Client: The target is IscA, an iron-binding protein of Fe-S cluster assembly, from Micrococcales: MLEPTSVREALASVEPGKQVRVQAALVTEDDVPFLCDSVEDSDPEQCSDPKVEIVGAPIEELGLTERSGELTGEVDIVTTIDDQTATFVGLGSETTTREPP

The starting binder is a nanobody: QVKLEESGGGLVQAGGSLRLSCAASGSTSSIGAVGWFRQAPGKEREFVADIFMIRDLTYYADSVKGRFTIYRDNYKNTVYLQMNSLKPEDTAVYYCNAILRNDVGDYWGQGTQVTVSS

Backbone model:
Amino acid sequence: MLEPTSVREALASVEPGKQVRVQAALVTEDDVPFLCDSVEDSDPEQCSDPKVEIVGAPIEELGLTERSGELTGEVDIVTTIDDQTATFVGLGSETTTREPP
Amino acid sequence: QVKLEESGGGLVQAGGSLRLSCAASGSTSSIGAVGWFRQAPGKEREFVADIFMIRDLTYYADSVKGRFTIYRDNYKNTVYLQMNSLKPEDTAVYYCNAILRNDVGDYWGQGTQVTVSS
Repeated sequence: MLEPTSVREALASVEPGKQVRVQAALVTEDDVPFLCDSVEDSDPEQCSDPKVEIVGAPIEELGLTERSGELTGEVDIVTTIDDQTATFVGLGSETTTREPP
Repeated sequence: QVKLEESGGGLVQAGGSLRLSCAASGSTSSIGAVGWFRQAPGKEREFVADIFMIRDLTYYADSVKGRFTIYRDNYKNTVYLQMNSLKPEDTAVYYCNAILRNDVGDYWGQGTQVTVSS
């Protein structure tokens, strides 16, 4: 089971192929999804730095809300980060199992 | 354990410059990022700049881009914030923050006052 981290914490601990669970905001900017720890109070909303692009995320399954043509919401996901790009691995609640029914 | 000590604050006229220092001691080899945050009276603490030890990646708040530069000195375990073209709205207590690789949580310094007079 992976402990949740912030985007800043995840970026501080980058190793190739290392899975990290991130609880963060997801905001699209020109249809490019970014993860960040806070959003700017703007319309459309924008990620504050530090931010990281996320690829491969199942955008429609993440419970995001559309506003001004962009998507925003809170997510709990597992990623791997290479340089400044995160690659989706799974949902935070589903990626590591220690909970037999 | 990591201990952070800020220095370099002071009073400066608008348009002037200051360099803040954040000296780290203790178990410094496990530091993954060092950043600067600031808090003006009656306001919430806000992000200013970060430097990540891997590849020296840097990030800045929009309000300081082009004016502030964060960098480190690998020989002295010290991170600097060079602040140029200072404005009265930069007046705040500046706090150094460090986070460790592969750990949750962070370490804060006690802060250094920066006052920019018009």

What does the site look like?

Consultant: It centres on a target helix bearing Arg8, Glu9, Leu11, Ala12 and Ser13. With residues numbered sequentially, not by an antibody scheme, the binder surrounds target Arg8 with a salt bridge from Asp50, a hydrogen bond from Asn97, and packing from Phe37, Phe52 and Ile99. Its CDR2 also reaches target loops at Asp49, Pro50, Asp83 and Gln84. All structures and effects on binding here are computed, not measured, and reflect how a model judges the interface.

Client: Would changing binder Ala33 to Glu disrupt binding to the target?

Consultant: Yes, binding is predicted to suffer. Ala33, in CDR1, only grazes target Arg8 and Ala12, and with Glu the binder has no reliable placement. An acid near arginine sounds attractive, but this spot may not accommodate a longer, charged side chain. The starting sequence remains the working design.

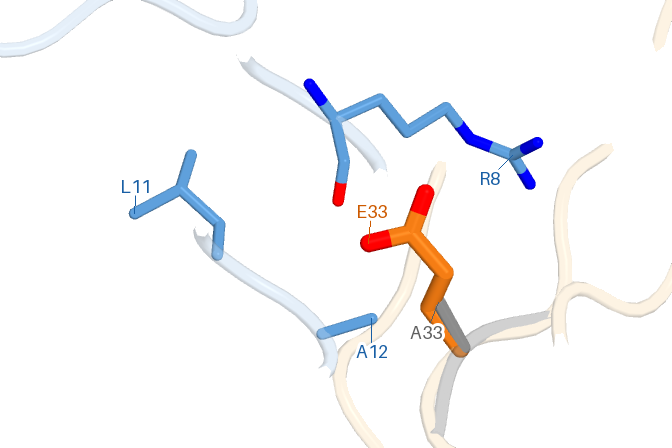
Ala33 to Glu, overlaid on the earlier pose, with the old side chain gray, the new one orange, and target Arg8, Leu11 and Ala12 blue. Dashes in these pictures mark polar contacts in a single prediction; the text follows the consensus of the predictions, so the two can differ.

Client: Would a mutant with Gly35 to Leu, Leu57 to Ile and Tyr59 to Leu bind better or worse than the working design?

Consultant: Worse, by prediction, so it is dropped. Binder Gly35 lies just within reach of target Arg8, Leu57 rests on target Gln84, and Tyr59 covers target Asp49 and Pro50 while hydrogen bonding to Gln84. The mutant gives no trustworthy complex. Crowding near Arg8 or losing the tyrosine could be responsible, but the substitutions cannot be separated.

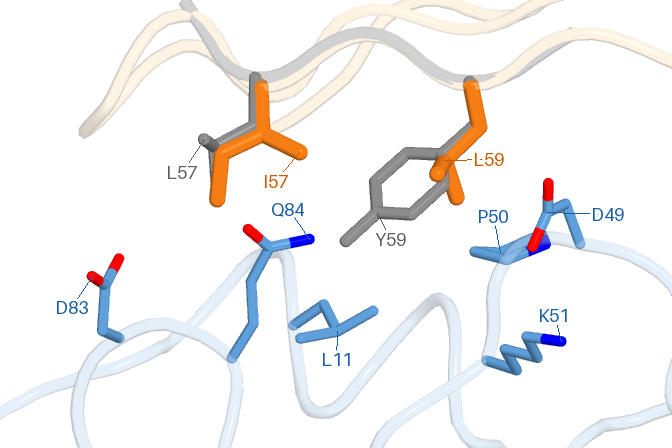
Tyr59 to Leu and Leu57 to Ile, overlaid on the earlier pose beside target Asp49, Pro50 and Gln84.

Client: Is the nanobody a worse binder after Phe52 to Tyr, Val104 to Tyr and Asp106 to Glu?

Consultant: No, it is predicted to bind better, and becomes the working design. In CDR3, Val104 hardly reaches target Glu9, whereas Tyr104 lies across Thr5, Glu9 and Ser13 and hydrogen bonds to that serine. Binder Asp106 has no lasting contact, while the longer Glu forms a salt bridge with target Arg8. Binder Tyr52 keeps phenylalanine's contacts with target Arg8, Leu11 and Ala12 but leaves Pro50, and binder Asn102 loses its hydrogen bonds to target Ser13 and Lys18. Fuller coverage of the helix plausibly outweighs the losses, though no single substitution can take the credit.

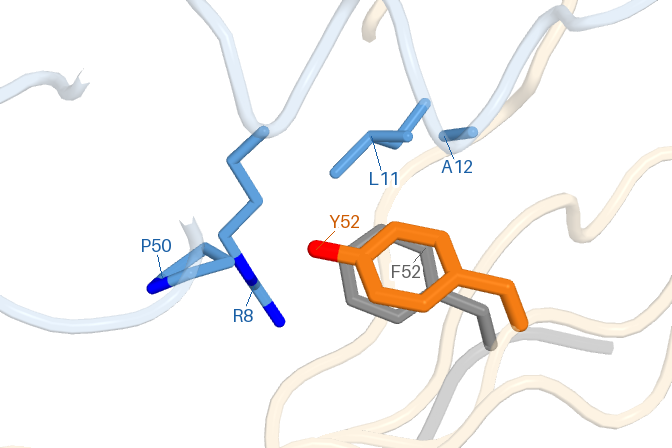
Phe52 to Tyr, with target Arg8, Leu11, Ala12 and Pro50.

Client: Is the Leu57 to Trp mutant a weaker or stronger partner for the target?

Consultant: Stronger, the predictions suggest. At this CDR2 position, leucine meets only target Gln84. Tryptophan keeps that contact and extends to Leu11, Val14, Ile81, Asp82 and Asp83. Its broad ring seems to span a partly hydrophobic patch between helix and loop that leucine is too small to cover. Trp57 is carried forward.

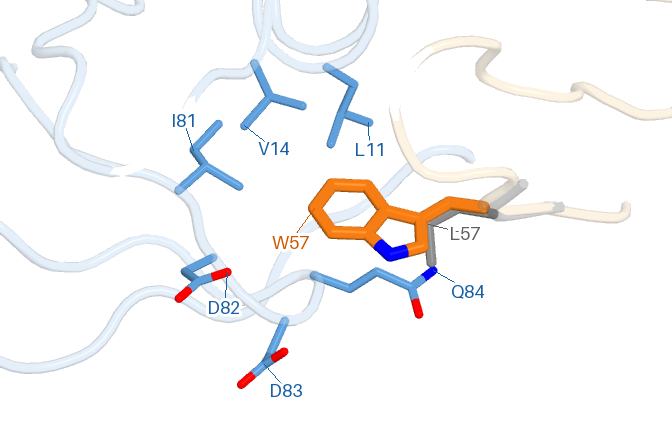
Leu57 to Trp, with target Leu11, Val14, Ile81, Asp82, Asp83 and Gln84.

Client: Does Ala33 to Val leave binding unchanged?

Consultant: No, predicted binding goes up, and Val33 joins the working design. Both side chains sit against target Ala12, and binder Tyr52 loses its contact with target Arg8, so the contacts do not explain the gain. Perhaps valine fills the space more snugly without glutamate's length or charge.

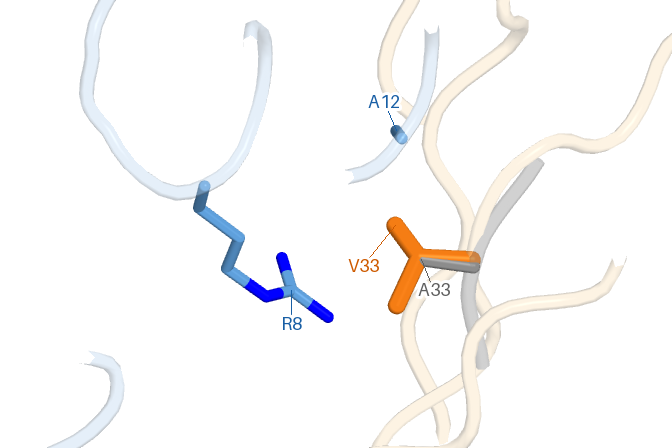
Ala33 to Val, with target Arg8 and Ala12.

Client: Is a mutant with Trp57 to Leu, Ile99 to Leu and Tyr104 to Phe a poorer binder than the working design?

Consultant: Yes, far poorer in the model, and it is set aside. Binder Leu57 retains only target Gln84 from tryptophan's wide footprint. Phe104 still covers target Thr5, Glu9 and Ser13, but lacks the hydroxyl that bonds to the serine. Leu99 meets target Arg8 and Glu9 just as isoleucine does. The uncovered hydrophobic patch looks costly, though all three changes may contribute.

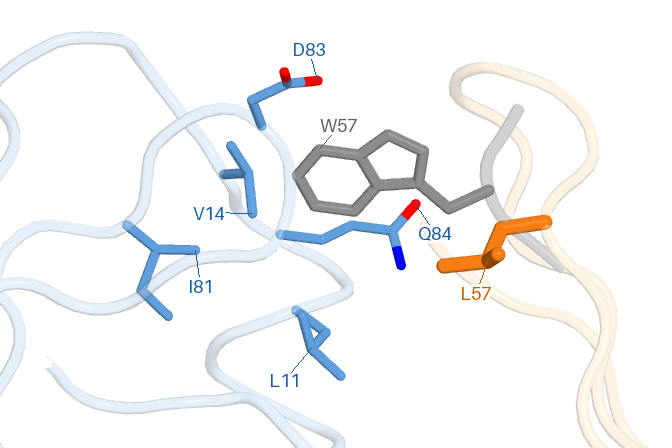
Trp57 to Leu, with target Leu11, Val14, Ile81, Asp83 and Gln84.

Client: Would Arg55 to Lys, Tyr59 to Glu and Asn97 to Val together disrupt binding?

Consultant: Yes, severely, according to the prediction, so none is kept. In the working design, Arg55 pairs with target Asp82 and Asp83, Tyr59 contacts target Leu11, Asp49, Pro50 and Gln84, and Asn97 hydrogen bonds to target Arg8. The mutant cannot be placed with confidence. Valine's side chain cannot make that hydrogen bond, and Glu59 would bring an acid near target Asp49, either of which might hurt.

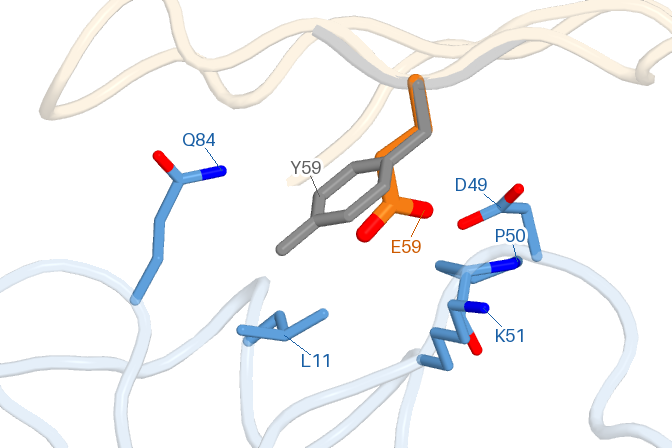
Tyr59 to Glu, overlaid on the earlier pose beside target Leu11, Asp49, Pro50 and Gln84.

Client: Would a mutant with only Trp57 to Leu bind better or worse?

Consultant: Much worse, as modelled. The side chain again withdraws from target Leu11, Val14, Ile81 and Asp83, leaving just Gln84. Binder Arg55 also loses its salt bridge to target Asp83, and binder Tyr59 its hydrogen bond to Gln84. This isolates the tryptophan's importance and suggests that it steadies its neighbours too. Trp57 stays.

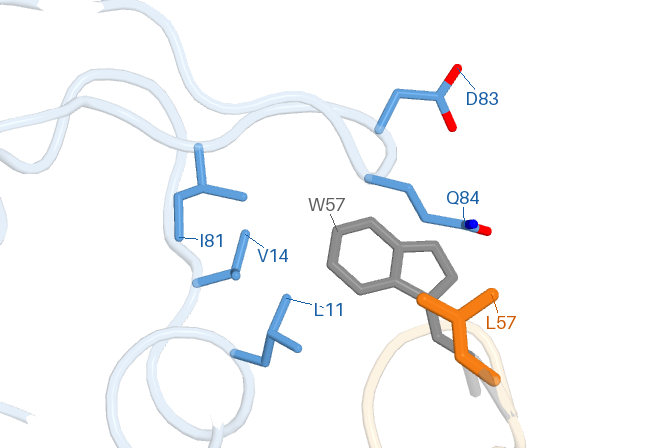
Trp57 to Leu, beside target Leu11, Val14, Ile81, Asp83 and Gln84.

Client: Is the nanobody a worse binder after Ile99 to Leu alone?

Consultant: Yes, it is expected to bind worse, so the working design stands. Either isomer touches target Arg8 and Glu9, but the surroundings shift. Binder Tyr104 comes off target Thr5 and Glu9, and binder Arg101 off Ser13. New hydrogen bonds, from binder Asn102 to target Ser13 and Lys18 and from binder Tyr59 to the target's Lys51 backbone, apparently do not compensate. In this sequence, the altered branching may unsettle CDR3.

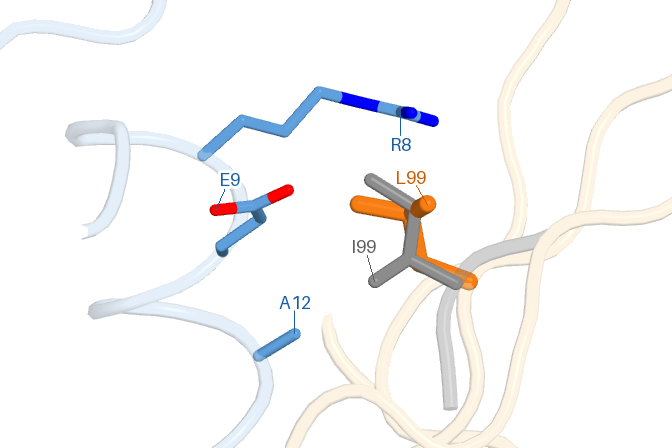
Ile99 to Leu, with target Arg8, Glu9 and Ala12.

Client: Is a mutant with Ile54 to Ala, Ile99 to Leu and Gly105 to Ala a weaker or stronger partner?

Consultant: Stronger, it appears from the model, and all three enter the working design. Binder position 54 only skims the target before and after, position 99 keeps target Arg8 and Glu9, and position 105 has no persistent contact either way. Binder Val33 gains packing against target Arg8, while binder Arg55 loses its bridge to Asp83. These contacts offer no clear explanation. Since Leu99 alone is unfavourable, one or both alanines presumably help, perhaps by altering loop shape.

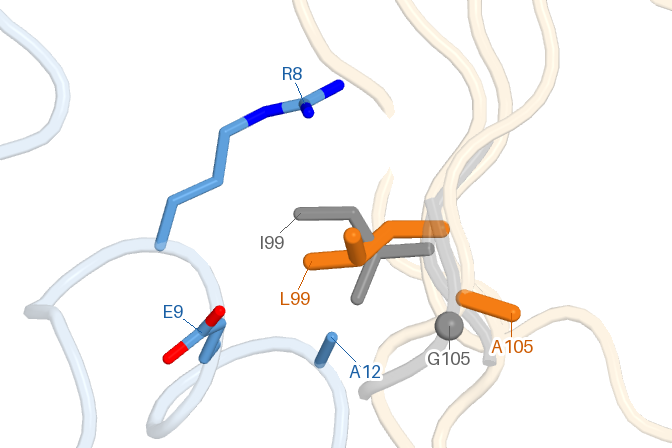
Ile99 to Leu and Gly105 to Ala, with target Arg8, Glu9 and Ala12.

Client: Do Arg55 to Glu, Asn97 to Val and Glu106 to Asp leave binding unchanged?

Consultant: No, computed binding falls sharply, and the mutant is discarded. By now binder Arg55 only brushes target Pro16 and Asp82, and Glu106 scarcely reaches target Arg8, but Asn97 still hydrogen bonds to that arginine. No dependable pose emerges for the mutant. Losing that bond and putting an acid near target Asp82 are both plausible causes.

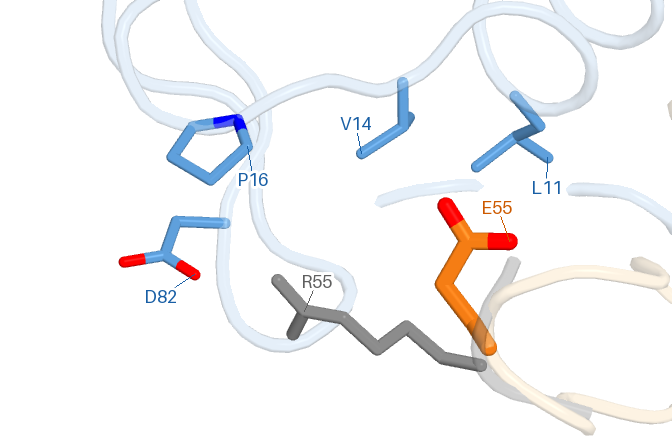
Arg55 to Glu, overlaid on the earlier pose beside target Val14, Pro16 and Asp82.

Client: Is a mutant with Val33 to Trp, Asn97 to Tyr and Glu106 to Asp a poorer binder than the working design?

Consultant: Yes, it is predicted to be far poorer, and is not kept. All three original residues border target Arg8: Val33 packs against it and Ala12, Asn97 hydrogen bonds to it, and Glu106 grazes it. The mutant's placement is uncertain, but two bulky rings probably overfill the space around the arginine.

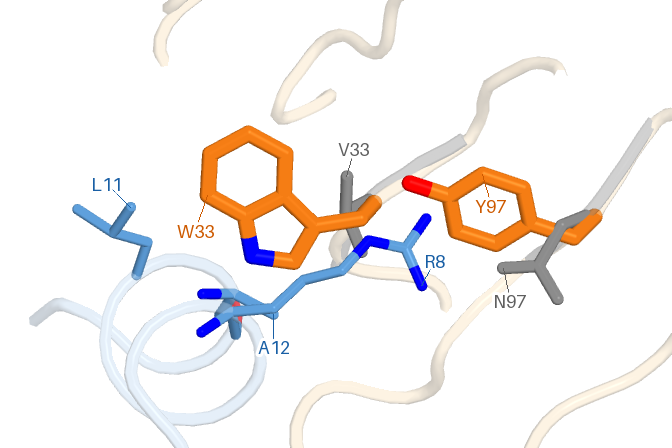
Val33 to Trp and Asn97 to Tyr, overlaid on the earlier pose beside target Arg8, Leu11 and Ala12.

Client: Would Gly32 to Ala, Asp50 to Val and Tyr59 to Asp disrupt binding?

Consultant: Yes, the predicted loss is large, so nothing carries over. Binder Gly32 makes only glancing contact with target Ala12, but Asp50 supplies the salt bridge to target Arg8, and Tyr59 covers target Leu11, Asp49 and Pro50. Without a credible mutant complex, I can only infer that valine deprives the arginine of its countercharge and that Asp59 may repel target Asp49.

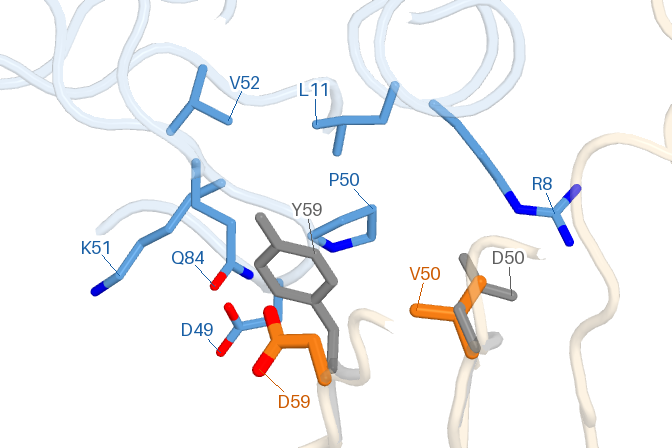
Tyr59 to Asp and Asp50 to Val, overlaid on the earlier pose beside target Arg8, Leu11, Asp49 and Pro50.

Client: Would the Tyr59 to Trp mutant bind better or worse?

Consultant: Neither; it is predicted to bind about the same. Tryptophan preserves the packing on target Leu11, Asp49 and Pro50, adds Lys51 and Gln84, and swaps the hydrogen bond to Gln84 for one to the Lys51 backbone. Binder Trp57 also picks up target Asp82. Either aromatic hydrogen bond donor seems to serve, and the extra contacts bring no evident gain. The working design keeps Tyr59.

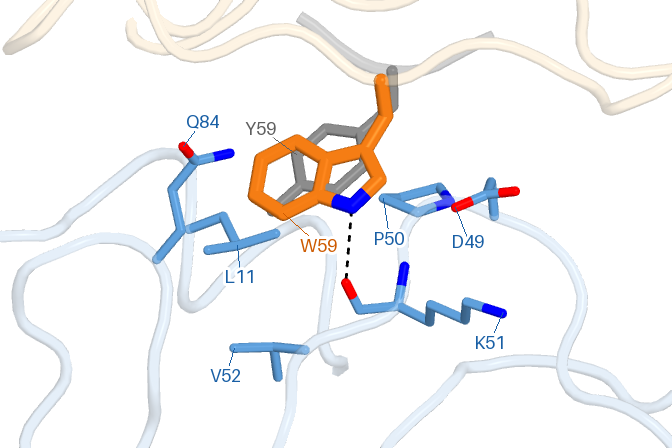
Tyr59 to Trp, with target Leu11, Asp49, Pro50, Lys51 and Gln84.

Client: Is the nanobody a worse binder after Asp50 to Gln, Tyr59 to Phe and Tyr104 to His?

Consultant: Yes, far worse in the prediction, so these are left behind. Binder Gln50 touches target Pro50 but offers Arg8 a hydrogen bond in place of a salt bridge. Phe59 touches target Leu11 and Gln84, losing Asp49, Pro50 and the hydrogen bond. His104 packs against target Glu9 and bonds to its backbone, but gives up Thr5 and Ser13. Binder Val33 and Trp57 also lose target Arg8 and Ile81, respectively, so the damage may be shared.

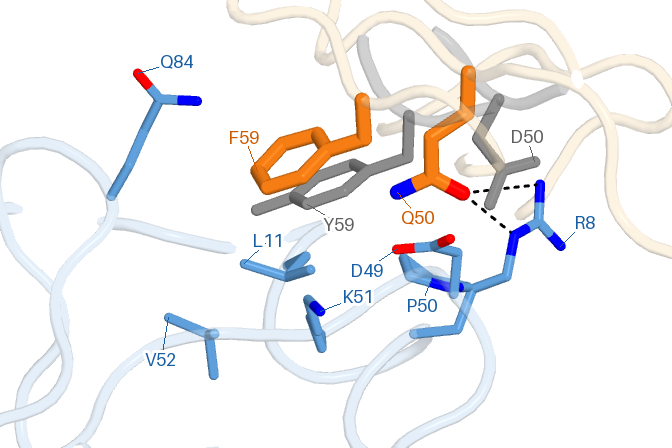
Tyr59 to Phe and Asp50 to Gln, with target Arg8, Leu11, Asp49, Pro50 and Gln84.

Client: Is a mutant with only Asp50 to Gln a weaker or stronger partner?

Consultant: Much weaker, the model indicates, and Asp50 stays. Glutamine touches target Arg8 and hydrogen bonds to it, but the salt bridge is gone. Binder Val33 and Phe37 lose their packing on that arginine, and Val33 also leaves target Ala12. New hydrogen bonds from binder Tyr52 to the Arg8 backbone, and from the binder's Arg101 backbone to target Ser13, do not rescue it. The negative charge itself seems to matter.

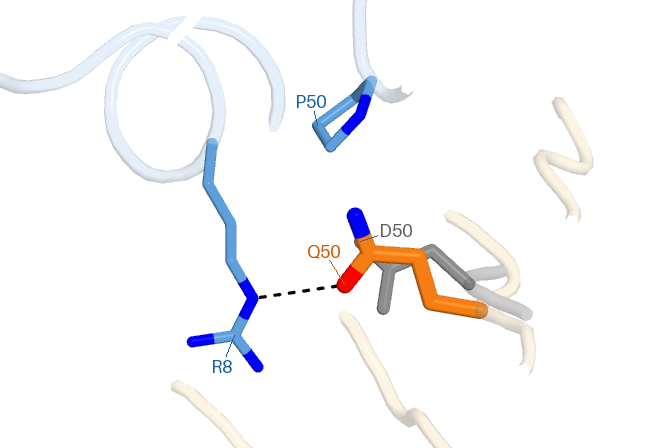
Asp50 to Gln, with target Arg8 and Pro50.

Client: Which design comes out best overall?

Consultant: The one carrying Ala33 to Val, Phe52 to Tyr, Ile54 to Ala, Leu57 to Trp, Ile99 to Leu, Val104 to Tyr, Gly105 to Ala and Asp106 to Glu. It is predicted to bind far better than the start, with a confidently modelled interface.

Its sequence is: QVKLEESGGGLVQAGGSLRLSCAASGSTSSIGVVGWFRQAPGKEREFVADIYMARDWTYYADSVKGRFTIYRDNYKNTVYLQMNSLKPEDTAVYYCNALLRNDYAEYWGQGTQVTVSS

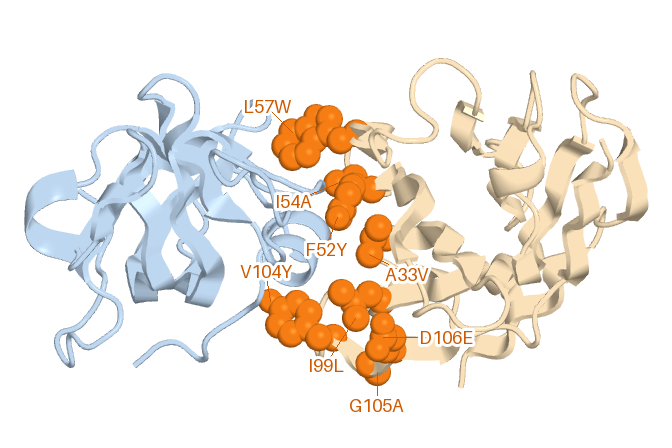
The whole final complex, with the target pale blue, the binder pale orange, and side chains that differ from the start as orange spheres.

Client: So what does this target want from a binder?

Consultant: The predictions favor a charged, close-fitting pocket for target Arg8, with binder Asp50 as the countercharge, Asn97 hydrogen bonding, and Phe37, Leu99 and a compact Val33 packing around it. They also favor Trp57 over the target's Leu11, Val14 and Ile81 patch. Single substitutions make the strongest case for Asp50 and Trp57. Binder position 59 suits Tyr or Trp against target Asp49 and Pro50, while Tyr104 appears useful along the helix, though that evidence comes only from combined changes.

They argue against neutralising binder Asp50, shrinking Trp57 or putting Glu at position 33. Less directly, they discourage bulky rings at binder positions 33 and 97, and acids at 55 or 59, which face the target's own aspartates. Leu99 needs its context, since it is predicted to hurt alone yet belongs to the best design.